The starting design was a 114-residue nanobody directed at an ester cyclase from Actinomycetes.

Target sequence: MTQATELYDKWIRAWNGEMDLIDEIISPDFHFHPTNEESGEDYSGRDGVRKMITSSRTLFTPITFSIEIDPIIQGDLLAARWIGEGQYAGGFPGATAEPGTRVRFSAIDILRFKDGKFIEYWHNADDLTFMSSIGAVSFNG

Starting nanobody: QVQLQESGGGLVQAGGSLRLSCAASGSTDDIIYRGWYRQAPGKQREFVAISYLYLLNYAGSVKGRFTISRDNAKNTVYLQMNSLEPEDTAVYYCNVGKLNQRYWGQGTQVTVSA

This is the structural model for those sequences.
């Protein structure tokens, strides 16, 4: 419990920019399971995690990720809910919002841990809320 | 230092399908996003589709008919174009981006006849 919760705290700190934590908390065998297989994204290993974080953070200036619901742990899996809050940096192709537009969105992480490191990752974010807030998609009405 | 080679354009009847390909070579490890734009005669270049991280986005006029995908082993991004309409006639451009740099292909002509 304490070890897995401590790992997740460091995971969130890495997403907030403490990239030196990645070698400590991420297995070289790490595998990300994308929600959209058609994207073709494959973030494997420590370098895959670095690319995922760096590419995501580029969309914002600034962004802060915080734990909304502390990890629920069963066996070697944890699930947690977080909030991302910040400002859009501009540059997302097809988006119409101005840089500086406020964004707030949530997600659930599911992570498998082994030997004190994360080895697998499933992720579901409220992408519609994020993309709508920057004018990348629209709804009728 | 990214080179882009598009292929797959051509002439097709309305209701038909085409698949565009864009092979990337050179310094490709730091590409952040891959996408497609198009330019019809007398119009400005317009956004068609983007793949950014795991996120996919489409222009409203093509959503549900076009699908972006990629093959990492070949450094190739695709645009599957179904249910083509004459209004889809344009030169289609592959676009890839790094943090502060954008690269464009030479374009491939797609012509949809009634």
């Amino acid at each position: 419990m304490t070890q897995a919760t401590e790992l997740y705290d460091k995971w969130i700190r890495a997403w907030n920019g403490e990239m030196d934590l990645i070698d400590e908390i991420i297995s070289p065998d790490f595998h990300f399971h994308p929600t959209n297989e058609e994207s073709g994204e494959d973030y494997s290993g420590r370098d895959g995690v670095r690319k995922m974080i760096t590419s995501s953070r580029t969309l914002f200036t600034p962004i802060t990720f915080s734990i909304e619901i502390d990890p629920i742990i069963q066996g070697d899996l944890l699930a947690a809910r977080w909030i991302g809050e910040g400002q859009y940096a501009g540059g997302f192709p097809g988006a119409t919002a101005e840089p500086g537009t406020r964004v707030r969105f949530s997600a659930i992480d599911i992570l498998r841990f082994k030997d004190g490191k994360f080895i697998e990752y499933w992720h579901n974010a409220d992408d519609l809320t994020f993309m709508s807030s920057i004018g990348a998609v629209s709804f009728n009405g | 230092q990214v080179q882009l080679q598009e292929s797959g354009g051509g002439l097709v009847q309305a209701g038909g399908s085409l698949r565009l390909s864009c092979a990337a070579s050179g310094s490709t490890d730091d590409i952040i996003y891959r996408g497609w734009y198009r330019q019809a005669p007398g119009k400005q270049r317009e956004f068609v589709a983007i793949s950014y991280l795991y996120l996919l986005n489409y222009a409203g006029s093509v959503k549900g008919r076009f699908t972006i995908s990629r093959d990492n082993a070949k450094n190739t991004v695709y645009l599957q174009m179904n249910s083509l309409e004459p209004e889809d006639t344009a030169v289609y451009y592959c676009n890839v981006g790094k943090l502060n740099q954008r690269y464009w292909g030479q374009g491939t002509q797609v012509t949809v006849s009634a």

Numbering runs sequentially along each chain, without an antibody scheme. Every structure and outcome here reflects a computed view of the interface rather than a measurement.

CDR2 made most of the contacts, reaching the target's helical S55, L59, D127 and M131 and its N36–S39 stretch. The nanobody's Y33, F47, I50 and Y52 gathered around target loop residue P93, while framework R70 formed a salt bridge with target E41. Each mutant was built from the best design up to that point, called the parent sequence.

## Mutant 1: S51→N and Y54→M

In CDR2, S51 grazed target S39, and Y54 hydrogen-bonded to target H123 and D127. The predicted binding verdict on S51→N with Y54→M was steady, so the parent sequence stayed. N51 rested against S39, and M54 against target F32 and H123. These gains may have balanced the loss of hydrogen bonds from Y54 and from Y52 to the target's S55 backbone.

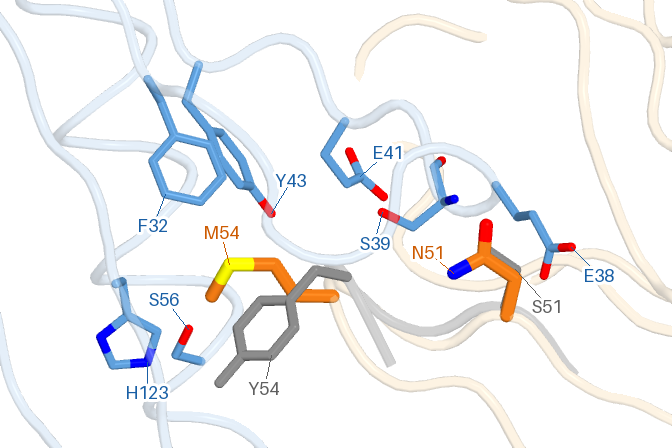
S51→N and Y54→M near target F32, S39 and H123, with old side chains gray, new ones orange and target residues blue. Dashes in these pictures mark polar contacts in a single prediction; the text follows the consensus of the predictions, so the two can differ.

## Mutant 2: L56→T and N57→F

L56 lay against target N36, E38 and S39; N57 touched target M131 and hydrogen-bonded to the A136 backbone. Benchmarked against the parent sequence, this mutant ranked far lower for predicted binding. It had no reliable placement. Shortening the leucine or losing the asparagine's hydrogen bond could each have been responsible.

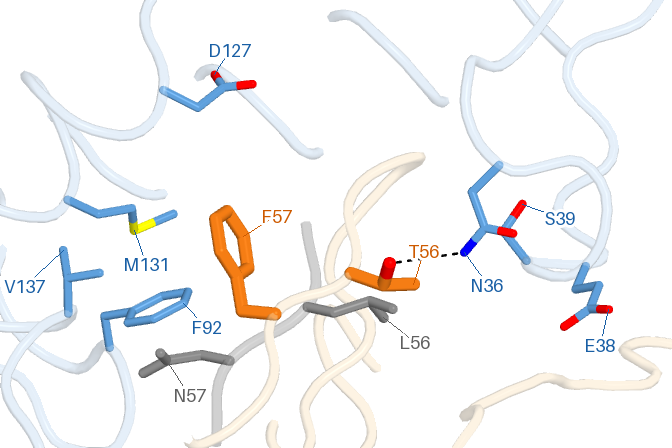
L56→T and N57→F near target N36, E38, S39 and M131.

## Mutant 3: Y52→F and L55→E

Y52 hydrogen-bonded to the target's S55 backbone and contacted L59, F92 and P93. L55 sat against target F92, D127 and F130. What the pair did to predicted binding was reduce it sharply. The pose was uncertain, but phenylalanine lacks tyrosine's hydroxyl, and glutamate would put a negative charge beside D127.

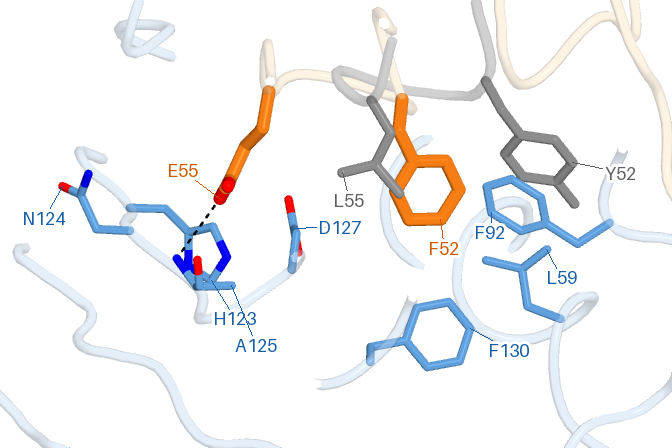
Y52→F and L55→E near target L59, F92, D127 and F130.

## Mutant 4: I50→W and L56→Y

CDR2's I50 touched target P93, and L56 lined the target's N36–S39 stretch. Modeled together, the two aromatic replacements appeared to impair binding severely. No dependable complex emerged; either ring may have been too large for its site.

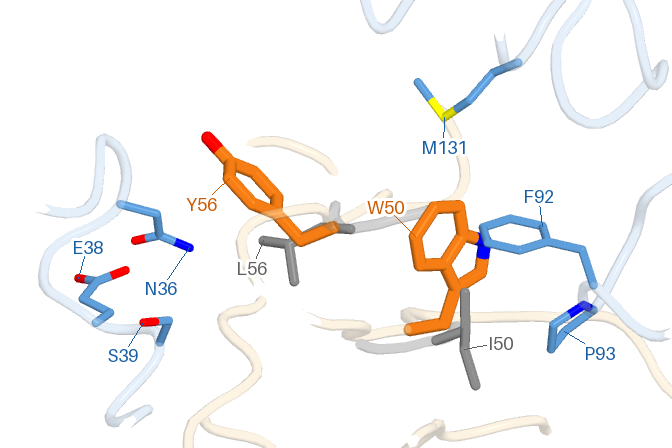
I50→W and L56→Y near target P93, N36, E38 and S39.

## Mutant 5: Y54→M

This time Y54, the hydrogen-bond partner of target H123 and D127, changed alone. The computed verdict was that binding worsened, and the mutation was dropped. Its pose was unresolved. Methionine cannot replace the hydroxyl's bonds, and N51 had apparently compensated in mutant 1.

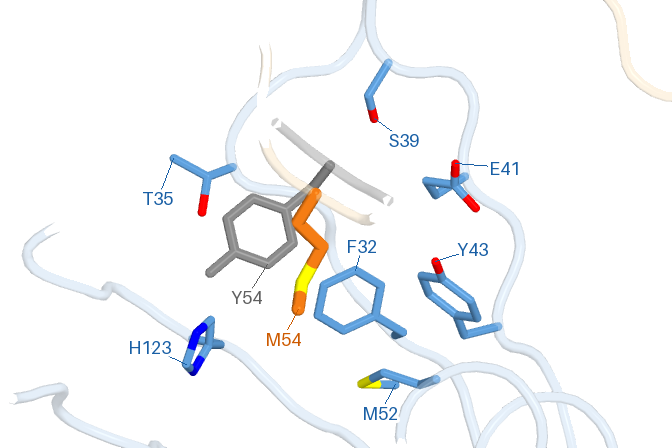
Y54→M near target F32, Y43 and H123.

## Mutant 6: L56→A

This mutation trimmed the leucine lying along target N36, E38 and S39 to a methyl group. Against the parent sequence, it ranked far lower for predicted binding and could not be placed reliably. Together with the threonine and tyrosine mutants, this suggested that leucine's size and shape mattered, although only alanine was tested alone.

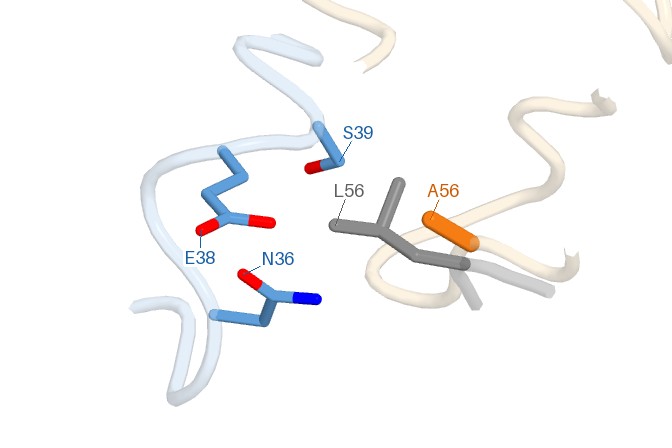
L56→A beside target N36, E38 and S39.

## Mutant 7: L55→K and N57→Q

L55 contacted target F92, D127 and F130, while N57 reached target M131 and the A136 backbone. The effect on modeled binding was a steep reduction, with no trustworthy pose. Lysine might have paired with D127, but its charge could have suited the aromatic neighbors poorly, or the longer glutamine could have missed the backbone bond.

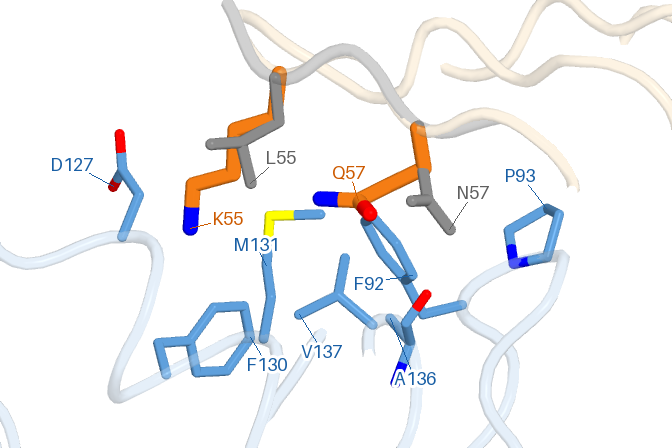
L55→K and N57→Q laid onto the parent's pose, near target F92, D127, M131 and A136.

## Mutant 8: I31→F and Y52→L

I31 in CDR1 only brushed target K51, whereas Y52 engaged target S55, L59, F92 and P93. As modeled, the pair appeared to impair binding and left the docking uncertain. Leucine offered neither ring nor hydroxyl, a plausible cost, though F31 may also have contributed.

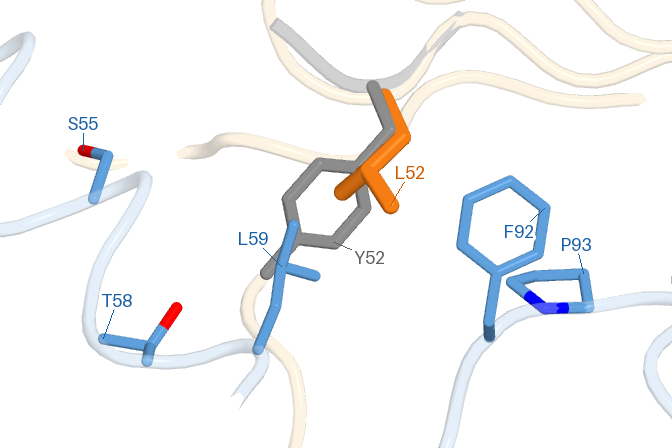
Y52→L near target S55, L59, F92 and P93.

## Mutant 9: L53→Q and R102→Q

CDR2's L53 lay on target S55 and S56, and CDR3's R102 had no persistent target contact. The predicted verdict was improved binding, and this mutant became the parent sequence. Q53 hydrogen-bonded to both serines and the target's M52 backbone, and touched Y43. An amide probably suited this polar helical surface better than leucine, though Q102, still without steady contact, was not tested separately. Nearby, Y54 lost its bond to target D127 and L55 left target F92.

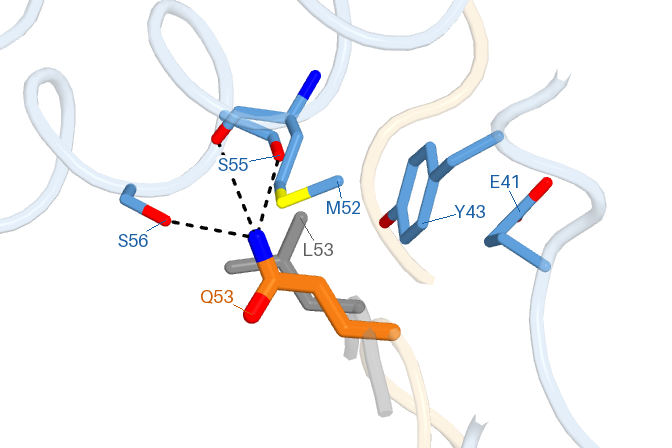
L53→Q among target Y43, M52, S55 and S56.

## Mutant 10: R34→G

In the new parent sequence, CDR1's R34 formed a salt bridge with target E41. Benchmarked against that parent, R34→G ranked far lower for computed binding. G34 kept no stable target contact. Losing the charge pair was the likely cause, perhaps compounded by glycine's flexibility.

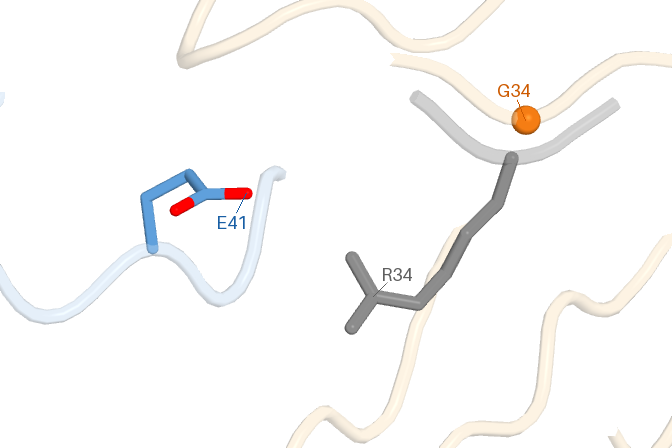
R34→G beside target E41.

## Mutant 11: Y33→R and Y52→N

CDR1's Y33 rested on target P93, and Y52 met target S55, L59 and F92. These mutations reduced predicted binding greatly, and no convincing pose remained. Both replaced aromatic rings with polar groups, which probably covered this largely nonpolar patch poorly.

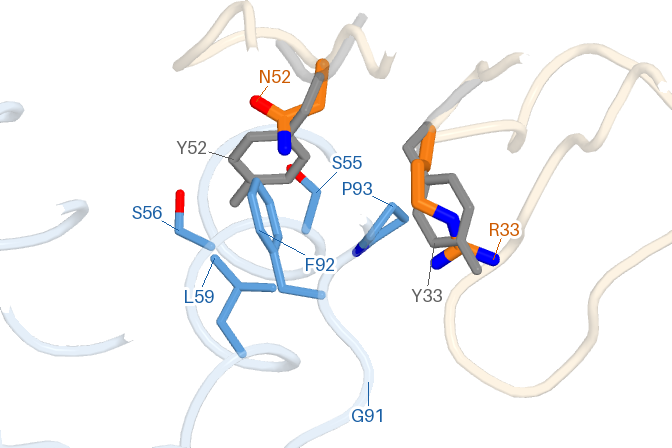
Y33→R and Y52→N laid onto the parent's pose, near target S55, L59, F92 and P93.

## Mutant 12: I32→T and L55→H

CDR1's I32 leaned on target S55 and T58, and L55 on target D127. The modeled combination appeared to impair binding heavily. Without a reliable structure the cause stayed open, though both mutations gave up aliphatic surface for more polar side chains.

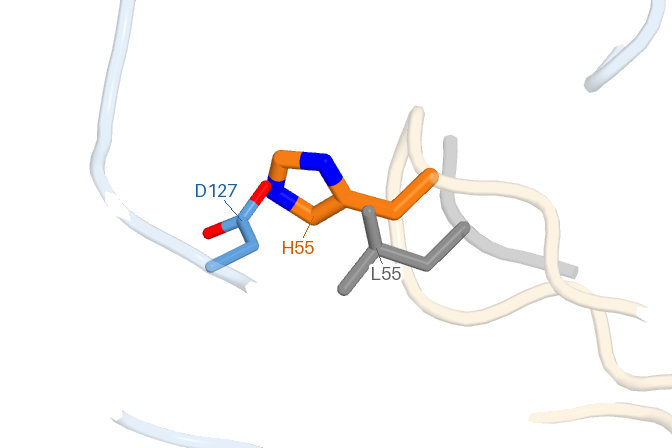
L55→H beside target D127.

## Mutant 13: Y54→M

Y54 now touched target F32 and H123, hydrogen-bonding only to H123. On this background the predicted verdict was improved binding, and M54 joined the parent sequence. It nestled against target F32, P34 and E41, and its backbone hydrogen-bonded to N36. With the D127 bond already gone and Q53 bonded next door, tyrosine may have become cheaper to replace than in mutant 5.

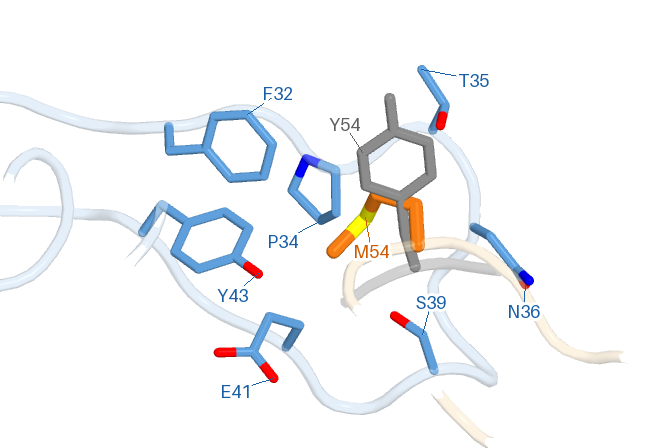
Y54→M among target F32, P34, N36 and E41.

## Mutant 14: I50→V and L99→V

I50 contacted target F92 and P93, while CDR3's L99 skimmed target T58. Compared with the parent sequence, the double mutant ranked higher for predicted binding, and both valines were carried forward. V50 kept the same partners, and V99 lightly touched target T54 and T58. Such similar contacts did not explain the gain or show which mutation produced it.

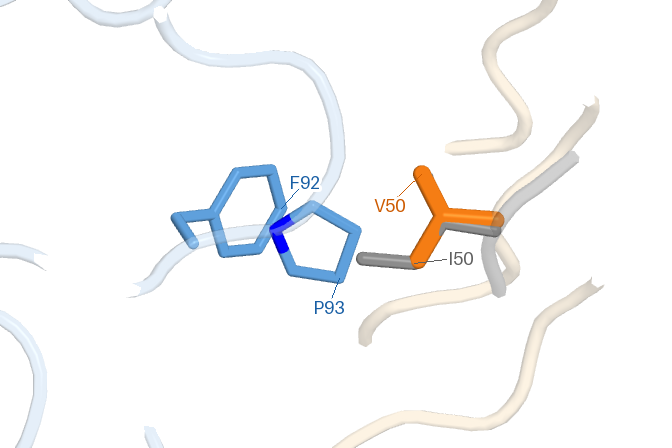
I50→V beside target F92 and P93.

## Mutant 15: Y52→I

Y52 still hydrogen-bonded to the target's S55 backbone and lay against L59 and F92. What isoleucine did to predicted binding was cut it drastically, leaving no credible pose. This lone mutation suggested that hydrophobicity was not enough here, and that tyrosine's ring, hydroxyl or both were needed.

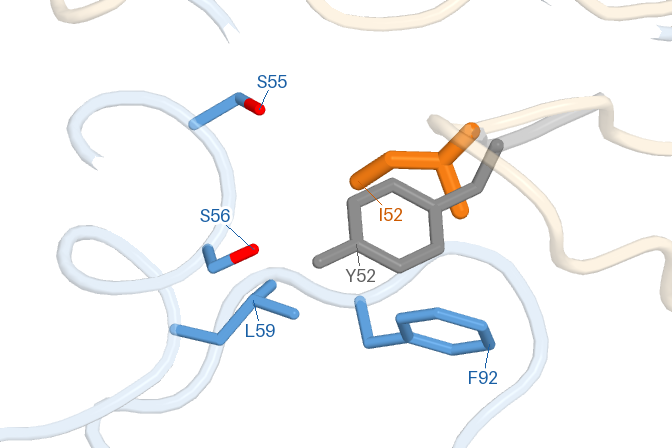
Y52→I near target S55, S56, L59 and F92.

## Mutant 16: V50→D and Y52→Q

V50 touched target F92 and P93, and Y52 bridged target F92 and the S55–L59 helix. Modeled as a pair, the mutations appeared to weaken binding greatly. The complex was uncertain, but burying a carboxylate against nonpolar rings and removing the tyrosine were both likely costs.

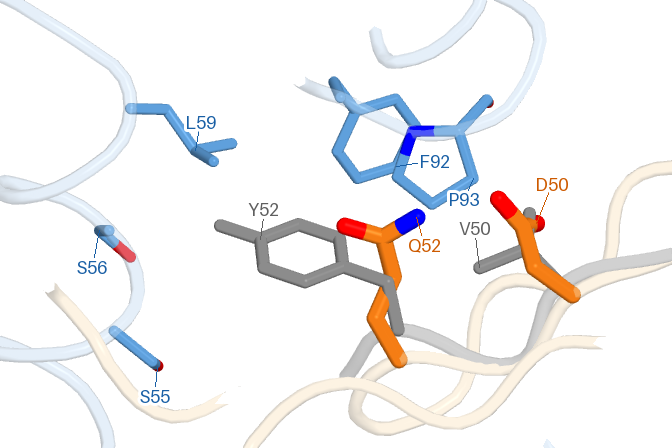
V50→D and Y52→Q laid onto the parent's pose, near target S55, L59, F92 and P93.

## Mutant 17: V50→F and L55→R

V50 sat against target F92 and P93, and L55 against target D127 and M131. The computed verdict was much worse binding, with no secure placement. Phenylalanine may have crowded the loop, or arginine may have fitted leucine's site poorly despite the nearby aspartate.

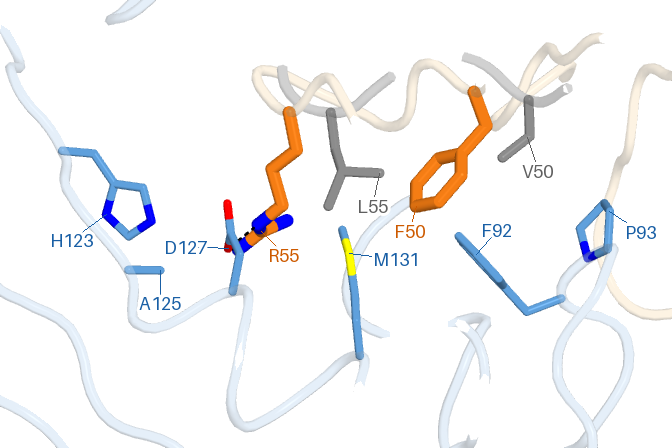
V50→F and L55→R near target F92, P93, D127 and M131.

## What the predictions favored

The best design was mutant 14, carrying I50→V, L53→Q, Y54→M, L99→V and R102→Q. Its predicted binding far exceeded that of the starting design, and its interface was modeled with confidence.

Final nanobody: QVQLQESGGGLVQAGGSLRLSCAASGSTDDIIYRGWYRQAPGKQREFVAVSYQMLLNYAGSVKGRFTISRDNAKNTVYLQMNSLEPEDTAVYYCNVGKVNQQYWGQGTQVTVSA

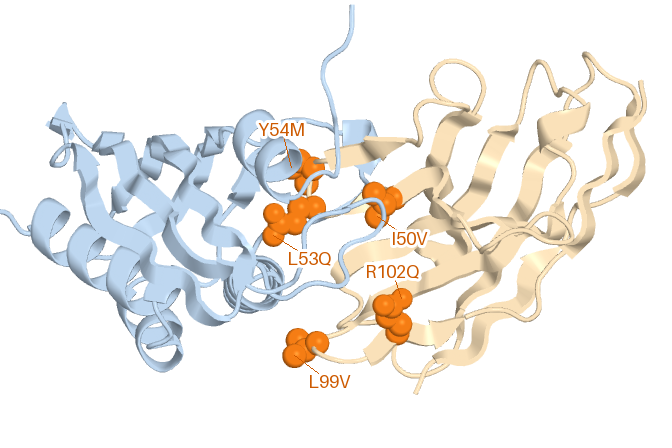
The final complex, with the target pale blue, the nanobody pale orange and mutated side chains as orange spheres.

The predictions favored covering the target's F92–P93 loop with nanobody aromatics, including Y33 and F47, and a small aliphatic residue at 50. Tyrosine at 52 linked that patch to the target's S55 backbone. The target's S55 and S56 suited a hydrogen-bonding glutamine at 53, and its F32 and P34 suited methionine at 54, which helped only after the glutamine pair was in place. Target E41 called for positive charge, supplied by R34 and R70, while N57 bonded to the target's A136 backbone.

The changes to avoid were replacing Y52, removing R34 or shrinking L56, although L56 was not among the final design's main contacts. Bulky or acidic residues at 50, and charged residues or histidine at 55, also fared poorly in the predictions, but were only tested alongside other mutations.